A nanobody against an acyl carrier protein

The target was an acyl carrier protein from an uncultured Ruegeria species, and the site considered here was a surface formed by helices and their adjoining loops. The binder was a nanobody of 126 residues.

Target sequence: MQLSDPKQKDKHAFAATPINKRNEKRTMTETMTHPTAEEIALFMRHELARQLNVNQAEIDQDTPFVDLGMSSRDAVTLVGQLEDKFCVHIEASAAWDHPTIKDMSAHLLSLVNSR

Starting nanobody: QVQLVESGGGLVQAGGSLRLSCAASGNISSKSITGWYRQTPGSQRELVATIFINRDTNAGNTNYVDSVKGRFTISGDNAKNTVYLQMSSLKPEDTAVYYCNLYLFSSNPSDDGDYWGQGTQVTVSS

Structure prediction before any mutation:
């Protein structure tokens, strides 16, 4: 099976319908996912391994993003993915202010808990 | 558009110091990331240090790879749109072409800028 949906891949790149808008409608349903720091960290490991083409087992939560070889564009992409996944606004500098999975997941948890 | 010019490279003895400059011209947005990268022949370009600059608040957050922590310092002069890499305690393994990269944030992320300089050679002799 070699069917791919290349049009869907193009549509996924920054179809920037604000997640916050859809989440406003979802919050009226009562249940919002309350991620743990560990769940946020696992999501980041998955996305970093995929984006950087590295083994997920080699990404631990104390490894600085700089040491993973992340470009500035990779970091901006990661922040956008986190905003979409967890329905929060994240300042563009966040990946530099919180430069490890551990630091970023703690920061995101605080953002999620304060909405 | 933006042009970047690196300068400050050269030949230096081990243990010596150099300061690299990355001067940007053109429209520079309020928020940017400058990264210094280095490359030896036959290898991939590797990140050395970054600085995130917010010109509205004068913030300048820095990050370094482990191999240069304590020896290299990245800094900015926002009035000159210039970022510096102060390299101290240089070692022969620091020999490389050093490139600056400037990433500029825009209100629309598809309009973000990503610019590279031409590179400047650093050679550290033992």
């Amino acid at each position: 099976m070699q069917l791919s949906d290349p049009k869907q891949k193009d549509k996924h790149a920054f179809a920037a319908t604000p997640i916050n808008k859809r989440n406003e409608k979802r919050t009226m349903t009562e249940t919002m996912t309350h991620p743990t720091a560990e769940e946020i960290a696992l999501f980041m490991r998955h996305e970093l391994a995929r984006q950087l083409n590295v083994n997920q087992a080699e990404i631990d939560q104390d490894t600085p993003f700089v040491d993973l070889g992340m470009s500035s564009r990779d970091a901006v992409t990661l922040v956008g993915q986190l905003e979409d996944k967890f329905c929060v606004h994240i300042e563009a500098s966040a990946a530099w202010d919180h430069p490890t999975i551990k630091d970023m997941s703690a920061h995101l948890l605080s953002l999620v808990n304060s909405r | 558009q933006v042009q970047l010019v690196e300068s400050g490279g050269g030949l230096v003895q081990a243990g010596g110091s150099l300061r690299l400059s990355c001067a940007a011209s053109g429209n520079i947005s309020s928020k940017s990331i400058t990264g210094w990268y280095r490359q030896t022949p036959g290898s991939q370009r590797e990140l050395v240090a970054t600085i995130f600059i917010n010109r509205d608040t004068n913030a300048g957050n820095t990050n370094y790879v482990d191999s240069v922590k304590g020896r290299f310092t990245i800094s900015g002069d926002n009035a000159k749109n210039t970022v510096y890499l102060q390299m101290s305690s240089l070692k022969p393994e620091d020999t490389a072409v050093y490139y600056c990269n400037l990433y500029l944030f825009s209100s629309n992320p598809s309009d973000d800028g990503d610019y590279w300089g031409q590179g400047t050679q650093v050679t550290v002799s033992s």

Numbering runs sequentially along each chain, without an antibody scheme. No affinity experiments stood behind this work; structures and outcomes alike were predictions. Each mutant was made from the best nanobody so far, called the parent sequence, and compared with it.

The first mutant combined F to V at position 52, in CDR2, with Y to E at position 103, in CDR3. The starting nanobody had no reliable pose, so neither old residue had assignable contacts. Compared with the parent sequence, the mutant showed a loss of predicted affinity. Its pose was also uncertain, and the costs of removing each aromatic ring could not be separated.

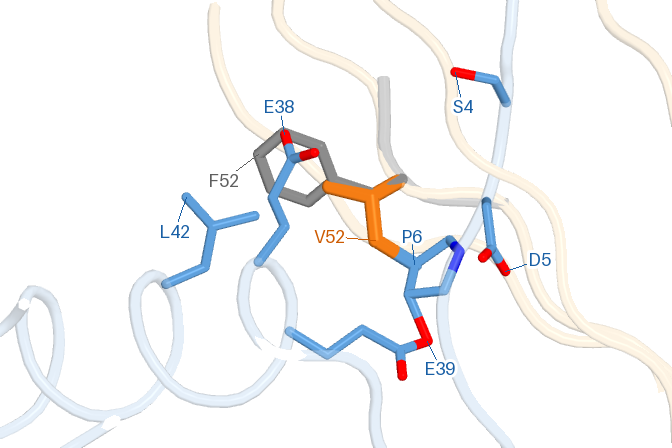
F to V at position 52, with the old binder laid onto the new pose, the old side chain gray, the new one orange, and target S4, D5, P6, E38, E39 and L42 blue. In every panel, a dashed line is a polar contact in that particular model; the text follows the consensus of the predictions, so the two can differ.

The next mutant changed F to R at position 52, exchanging the same unplaced ring for a positive charge. According to the model, this likely diminished binding, and the starting sequence stayed. No dependable pose emerged to explain why.

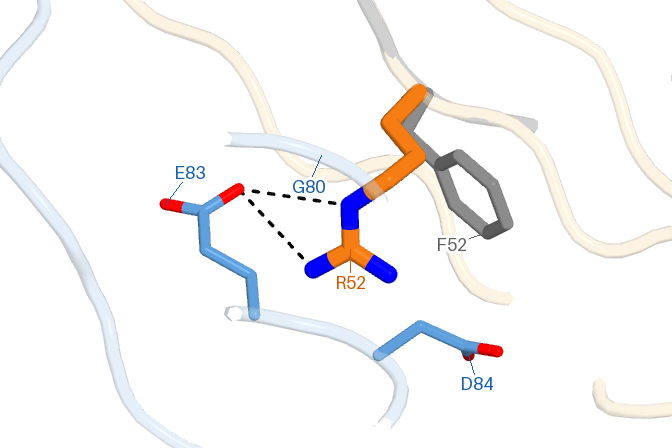
F to R at position 52 with target G80, E83 and D84, the old binder laid onto the new pose.

K to L at position 31, in CDR1, came with N to D at position 54, in CDR2, again with no old contacts to go on. So changed, the nanobody was predicted to bind more readily, and it became the parent sequence. It now had a defined pose, in which L31 grazed target A92 and D54 had no lasting partner. Such sparse contacts did not explain the gain or reveal which mutation supplied it.

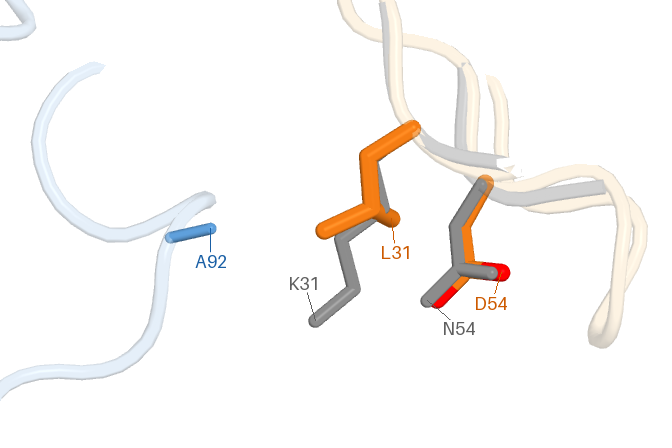
K to L at position 31 and N to D at position 54 with target A92, the old binder laid onto the new pose.

S to G at position 106 removed a CDR3 side chain at a position that brushed target R22. In the modelled complex, this mutant bound more favorably than the parent sequence and replaced it. G106 made no persistent contact. Glycine allows backbone shapes that other residues resist, which may have helped the loop in this particular sequence.

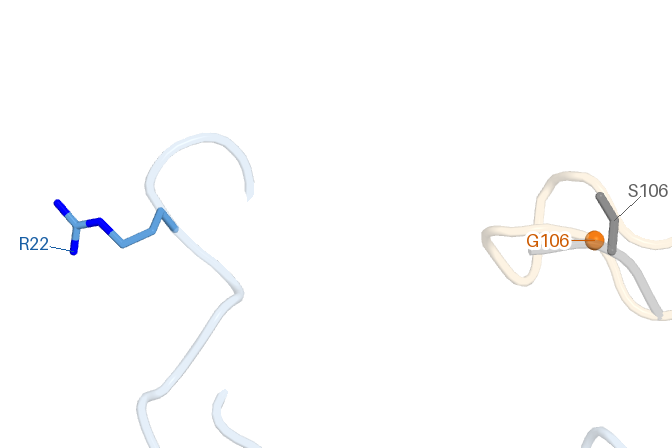
S to G at position 106 with target R22.

F to W at position 52 enlarged a ring that now rested against target A92, S93 and W96. The prediction was a large loss of binding, and F52 stayed. The mutant could not be placed reliably, perhaps because the indole was too bulky for a space that fitted a phenyl ring.

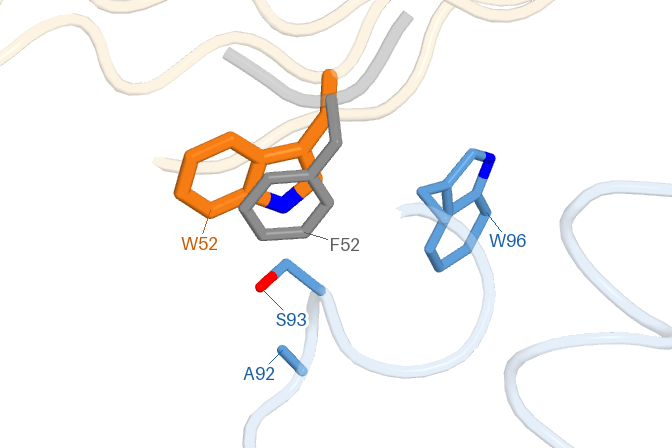
F to W at position 52 with target A92, S93 and W96.

D to N at position 54 restored the original amide at a residue with no regular target partner. Introduced into the parent sequence, it was predicted to impair binding severely, and the pose became uncertain. This reversal isolated the value of D54, which was kept. Contacts did not explain it, although the charge might have influenced the shape of CDR2 or acted at longer range.

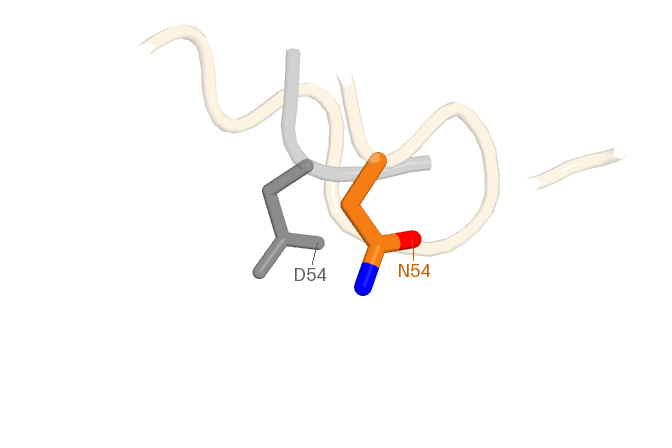
D to N at position 54, with the mutant laid onto the earlier pose and no target residue close enough to draw.

F to N at position 52 put a small polar group in place of the ring lying on target A92, S93 and W96. Relative to the parent sequence, computed affinity fell steeply. No trustworthy pose remained, and asparagine probably offered too little nonpolar surface for this patch.

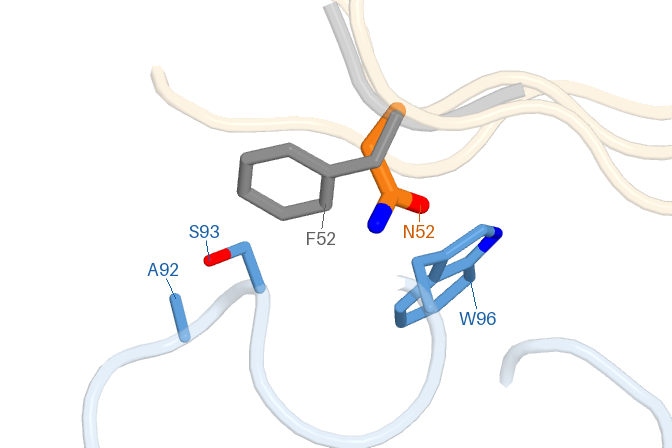
F to N at position 52 with target A92, S93 and W96, the mutant laid onto the earlier pose.

Another CDR2 mutant paired I to Y at position 51 with F to Y at position 52. I51 had only skimmed target W96, while F52 lay against A92, S93 and W96. The model indicated that the pair likely weakened binding greatly, and it was not kept. The pose was unresolved. Crowding was a plausible cause, but neither tyrosine could be blamed individually.

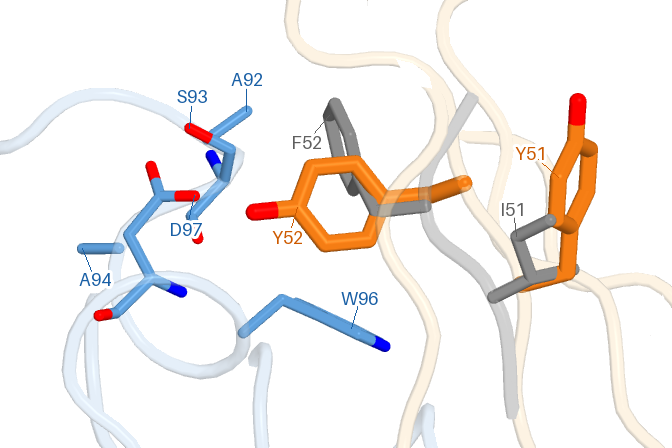
I to Y at position 51 and F to Y at position 52 with target A92, S93, A94, W96 and D97, the mutant laid onto the earlier pose.

T to V at position 50 altered a CDR2 residue that hydrogen bonded to target W96. With this mutation, the nanobody was expected to bind far less readily, so T50 stayed. V50 still lay against W96, but without the hydrogen bond. The pose moved, and binder N61 lost both its packing against W96 and its hydrogen bond to that residue's backbone. Since valine is nearly threonine's shape, with a methyl in place of the hydroxyl, the hydroxyl probably helped align this part of the interface.

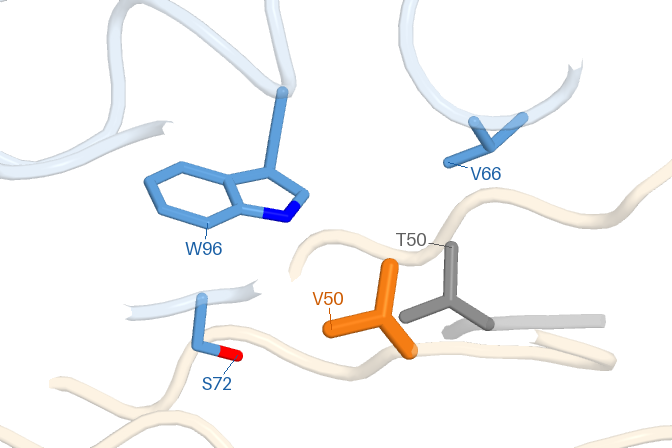
T to V at position 50 with target V66, S72 and W96.

L to R at position 31 and N to D at position 108 added charges to CDR1 and CDR3, where neither old residue touched the target consistently in the current parent sequence. In simulation, the mutant bound far less favorably and was set aside. R31 just reached target A92, D108 found no steady partner, and the pose shifted, again costing binder N61 its hold on target W96. That displacement may have explained the loss, but either mutation could have caused it.

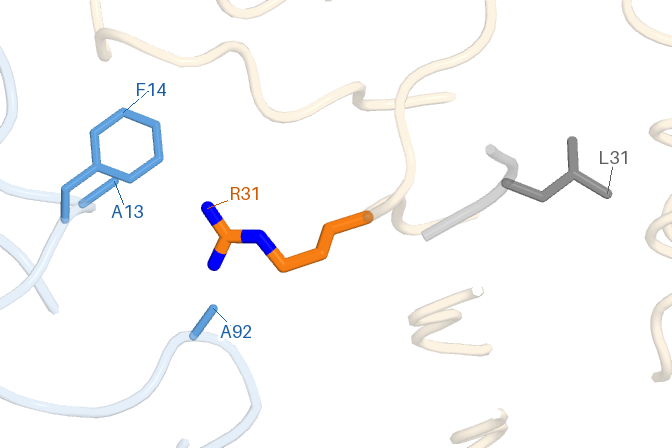
L to R at position 31 with target A13, F14 and A92, the old binder laid onto the new pose.

F to L at position 105 replaced a CDR3 ring that sat against target V76 and A92. The computed verdict was a gain, and the mutant became the parent sequence. L105 touched target R22, V76 and A92 only lightly, and binder N61 lost its hydrogen bond to the backbone of target W96. The contacts thus did not account for the improvement, though a smaller hydrophobic side chain may have been easier to accommodate.

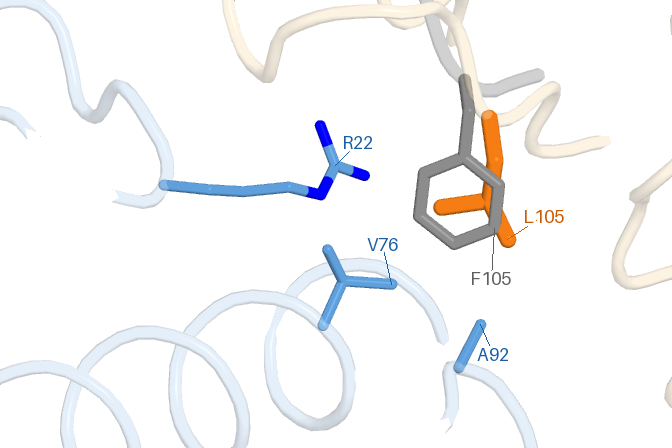
F to L at position 105 with target R22, V76 and A92, the old binder laid onto the new pose.

L to W at position 105 came with S to F at position 110, also in CDR3. L105 had those light contacts, and S110 grazed target K21. Placed in the parent sequence, the pair sharply impaired predicted binding and was dropped. No clear pose survived. The loop may have lacked room for the added bulk, although neither ring was tested alone.

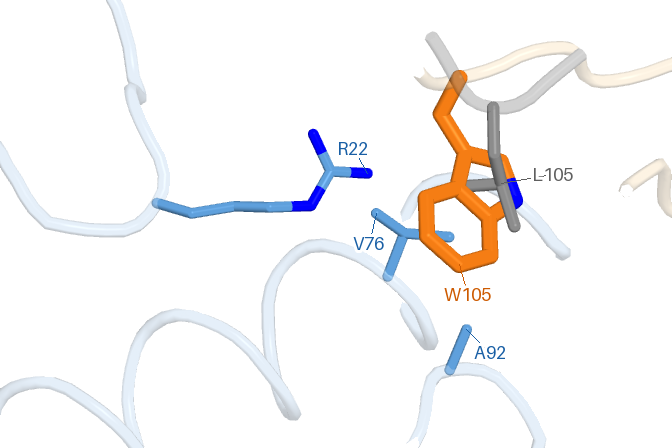
L to W at position 105 with target R22, V76 and A92, the mutant laid onto the earlier pose.

D to E at position 56, in CDR2, was combined with G to S at position 106. D56 had no stable contact, while G106 by now brushed target R22. Against the parent sequence, the mutant showed a gain in predicted affinity, and both mutations were carried forward. The pose shifted, with S106 just reaching target F14 and E56 still lacking a partner. Neither mutation could take sole credit. Because glycine had earlier beaten serine, either the preference at 106 depended on its surroundings or E56 outweighed a cost there.

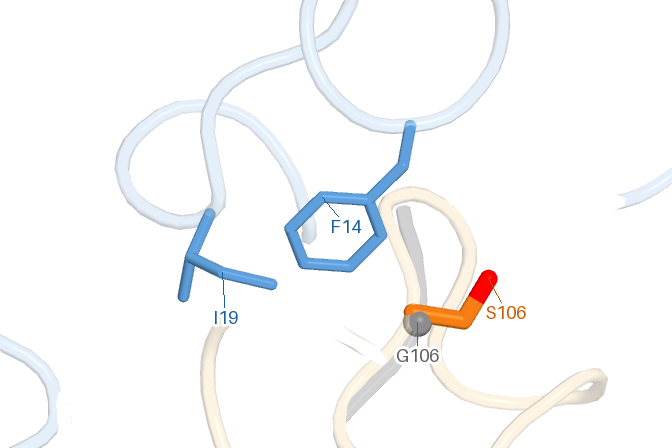
G to S at position 106 with target F14 and I19, the old binder laid onto the new pose.

Further along CDR3, D to L at position 112 accompanied G to E at position 113. D112 had skimmed target V76, and G113 had no lasting contact. By the model's account, binding likely fell a great deal, so the parent sequence stood. Neither new residue engaged the target steadily, and the nanobody moved. Binder T50 lost its packing against target W96, binder N63 its hydrogen bond to the W96 backbone, and binder D114 its packing against target R73. A change in loop shape may have spread across the interface.

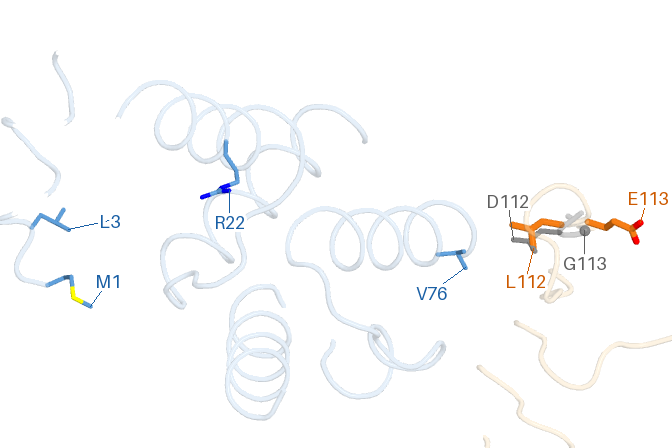
D to L at position 112 and G to E at position 113 with target M1, L3, R22 and V76.

Y to S at position 103 was paired with Y to F at position 115, both in CDR3. Y103 lay across target S72, R73 and V76, whereas Y115 had no regular partner. The resulting nanobody was predicted to bind far less readily and was not kept. It had no reliable pose. Loss of the ring at 103 seemed the likelier cause, though the pairing left that unproven.

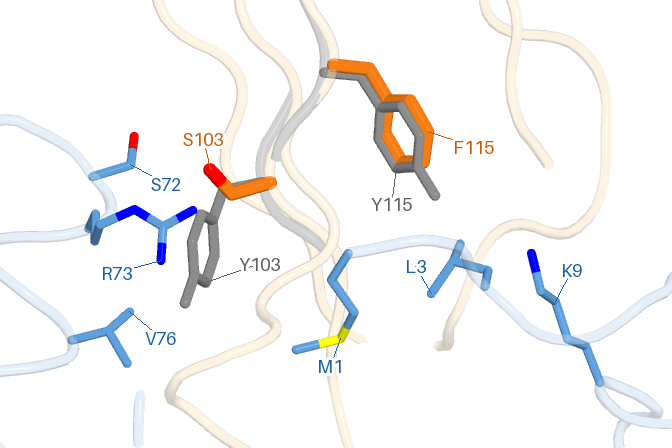
Y to S at position 103 and Y to F at position 115 with target M1, L3, K9, S72, R73 and V76, the mutant laid onto the earlier pose.

L to S at position 105 replaced a leucine now in light contact with target F14, V76 and A92. In the simulated complex, the mutant bound much less favorably than the parent sequence, and L105 stayed. S105 held none of those contacts. In the shifted pose, binder Y37 settled against target S71 and hydrogen bonded to the S72 backbone, but binder Y103 lost its packing against S72, and binder N63 lost its bond to the backbone of target W96. Even light nonpolar contact at 105 apparently helped position the loop.

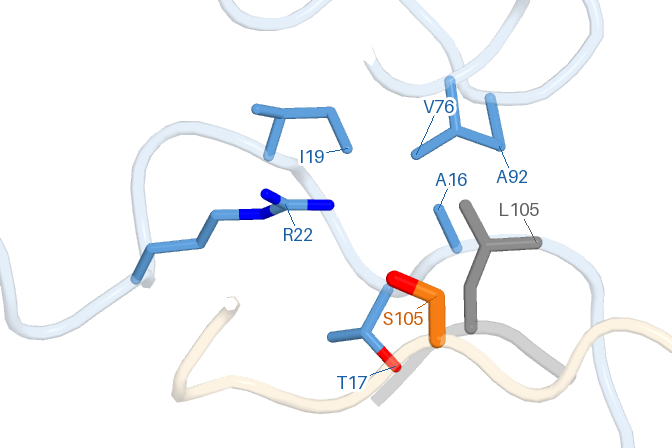
L to S at position 105 with target A16, T17, I19, R22, V76 and A92.

Y to F at position 103 removed the hydroxyl from the ring covering target S72, R73 and V76. The prediction was essentially no change in binding, and the parent sequence was retained. Although the pose moved, F103 met the same residues, suggesting that the ring mattered more than its hydroxyl.

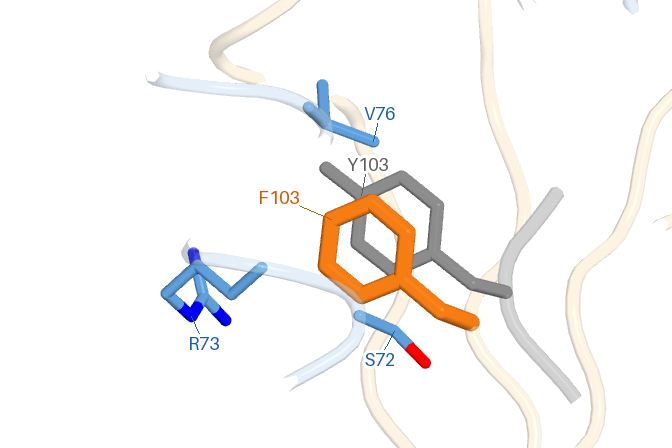
Y to F at position 103 with target S72, R73 and V76.

The best design overall carried K to L at position 31, N to D at position 54, D to E at position 56 and F to L at position 105, with position 106 back at serine. It was predicted to bind far better than the starting nanobody, and its interface was modelled with confidence.

Final nanobody: QVQLVESGGGLVQAGGSLRLSCAASGNISSLSITGWYRQTPGSQRELVATIFIDRETNAGNTNYVDSVKGRFTISGDNAKNTVYLQMSSLKPEDTAVYYCNLYLLSSNPSDDGDYWGQGTQVTVSS

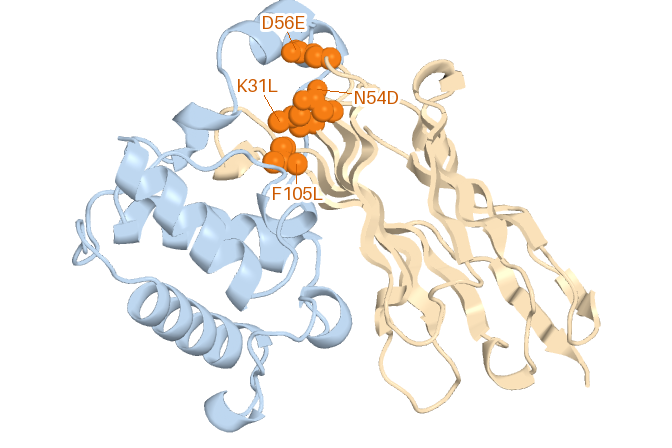
The whole final complex, with the target pale blue, the binder pale orange and the side chains that differ from the start as orange spheres.

The predictions favored a binder that surrounded target W96 with both nonpolar and hydrogen bonding groups. Binder I33, T50, F52 and N61 lay against it, T50 hydrogen bonded to it, and N63 bonded to its backbone. Position 50 favored a small side chain with a hydroxyl, and position 52 a plain phenyl ring, since every mutant that replaced F52 fared worse. The framework also contributed, although it was never varied: binder L47, N63 and V65 met target V66, binder N61 hydrogen bonded to target D97, and binder D66 made a backbone hydrogen bond with target D67.

At target S72, R73 and V76, the predictions favored an aromatic ring at binder position 103, either Y or F, with binder D114 forming a salt bridge to R73. They also favored a medium-sized hydrophobic residue at 105 and aspartate at 54, despite little or no direct contact. They argued against bulkier or polar residues at 52, removing the hydroxyl at 50, neutralizing 54 and serine at 105. On the weaker evidence of paired mutations, they also argued against losing the ring at 103 or adding bulk to CDR3.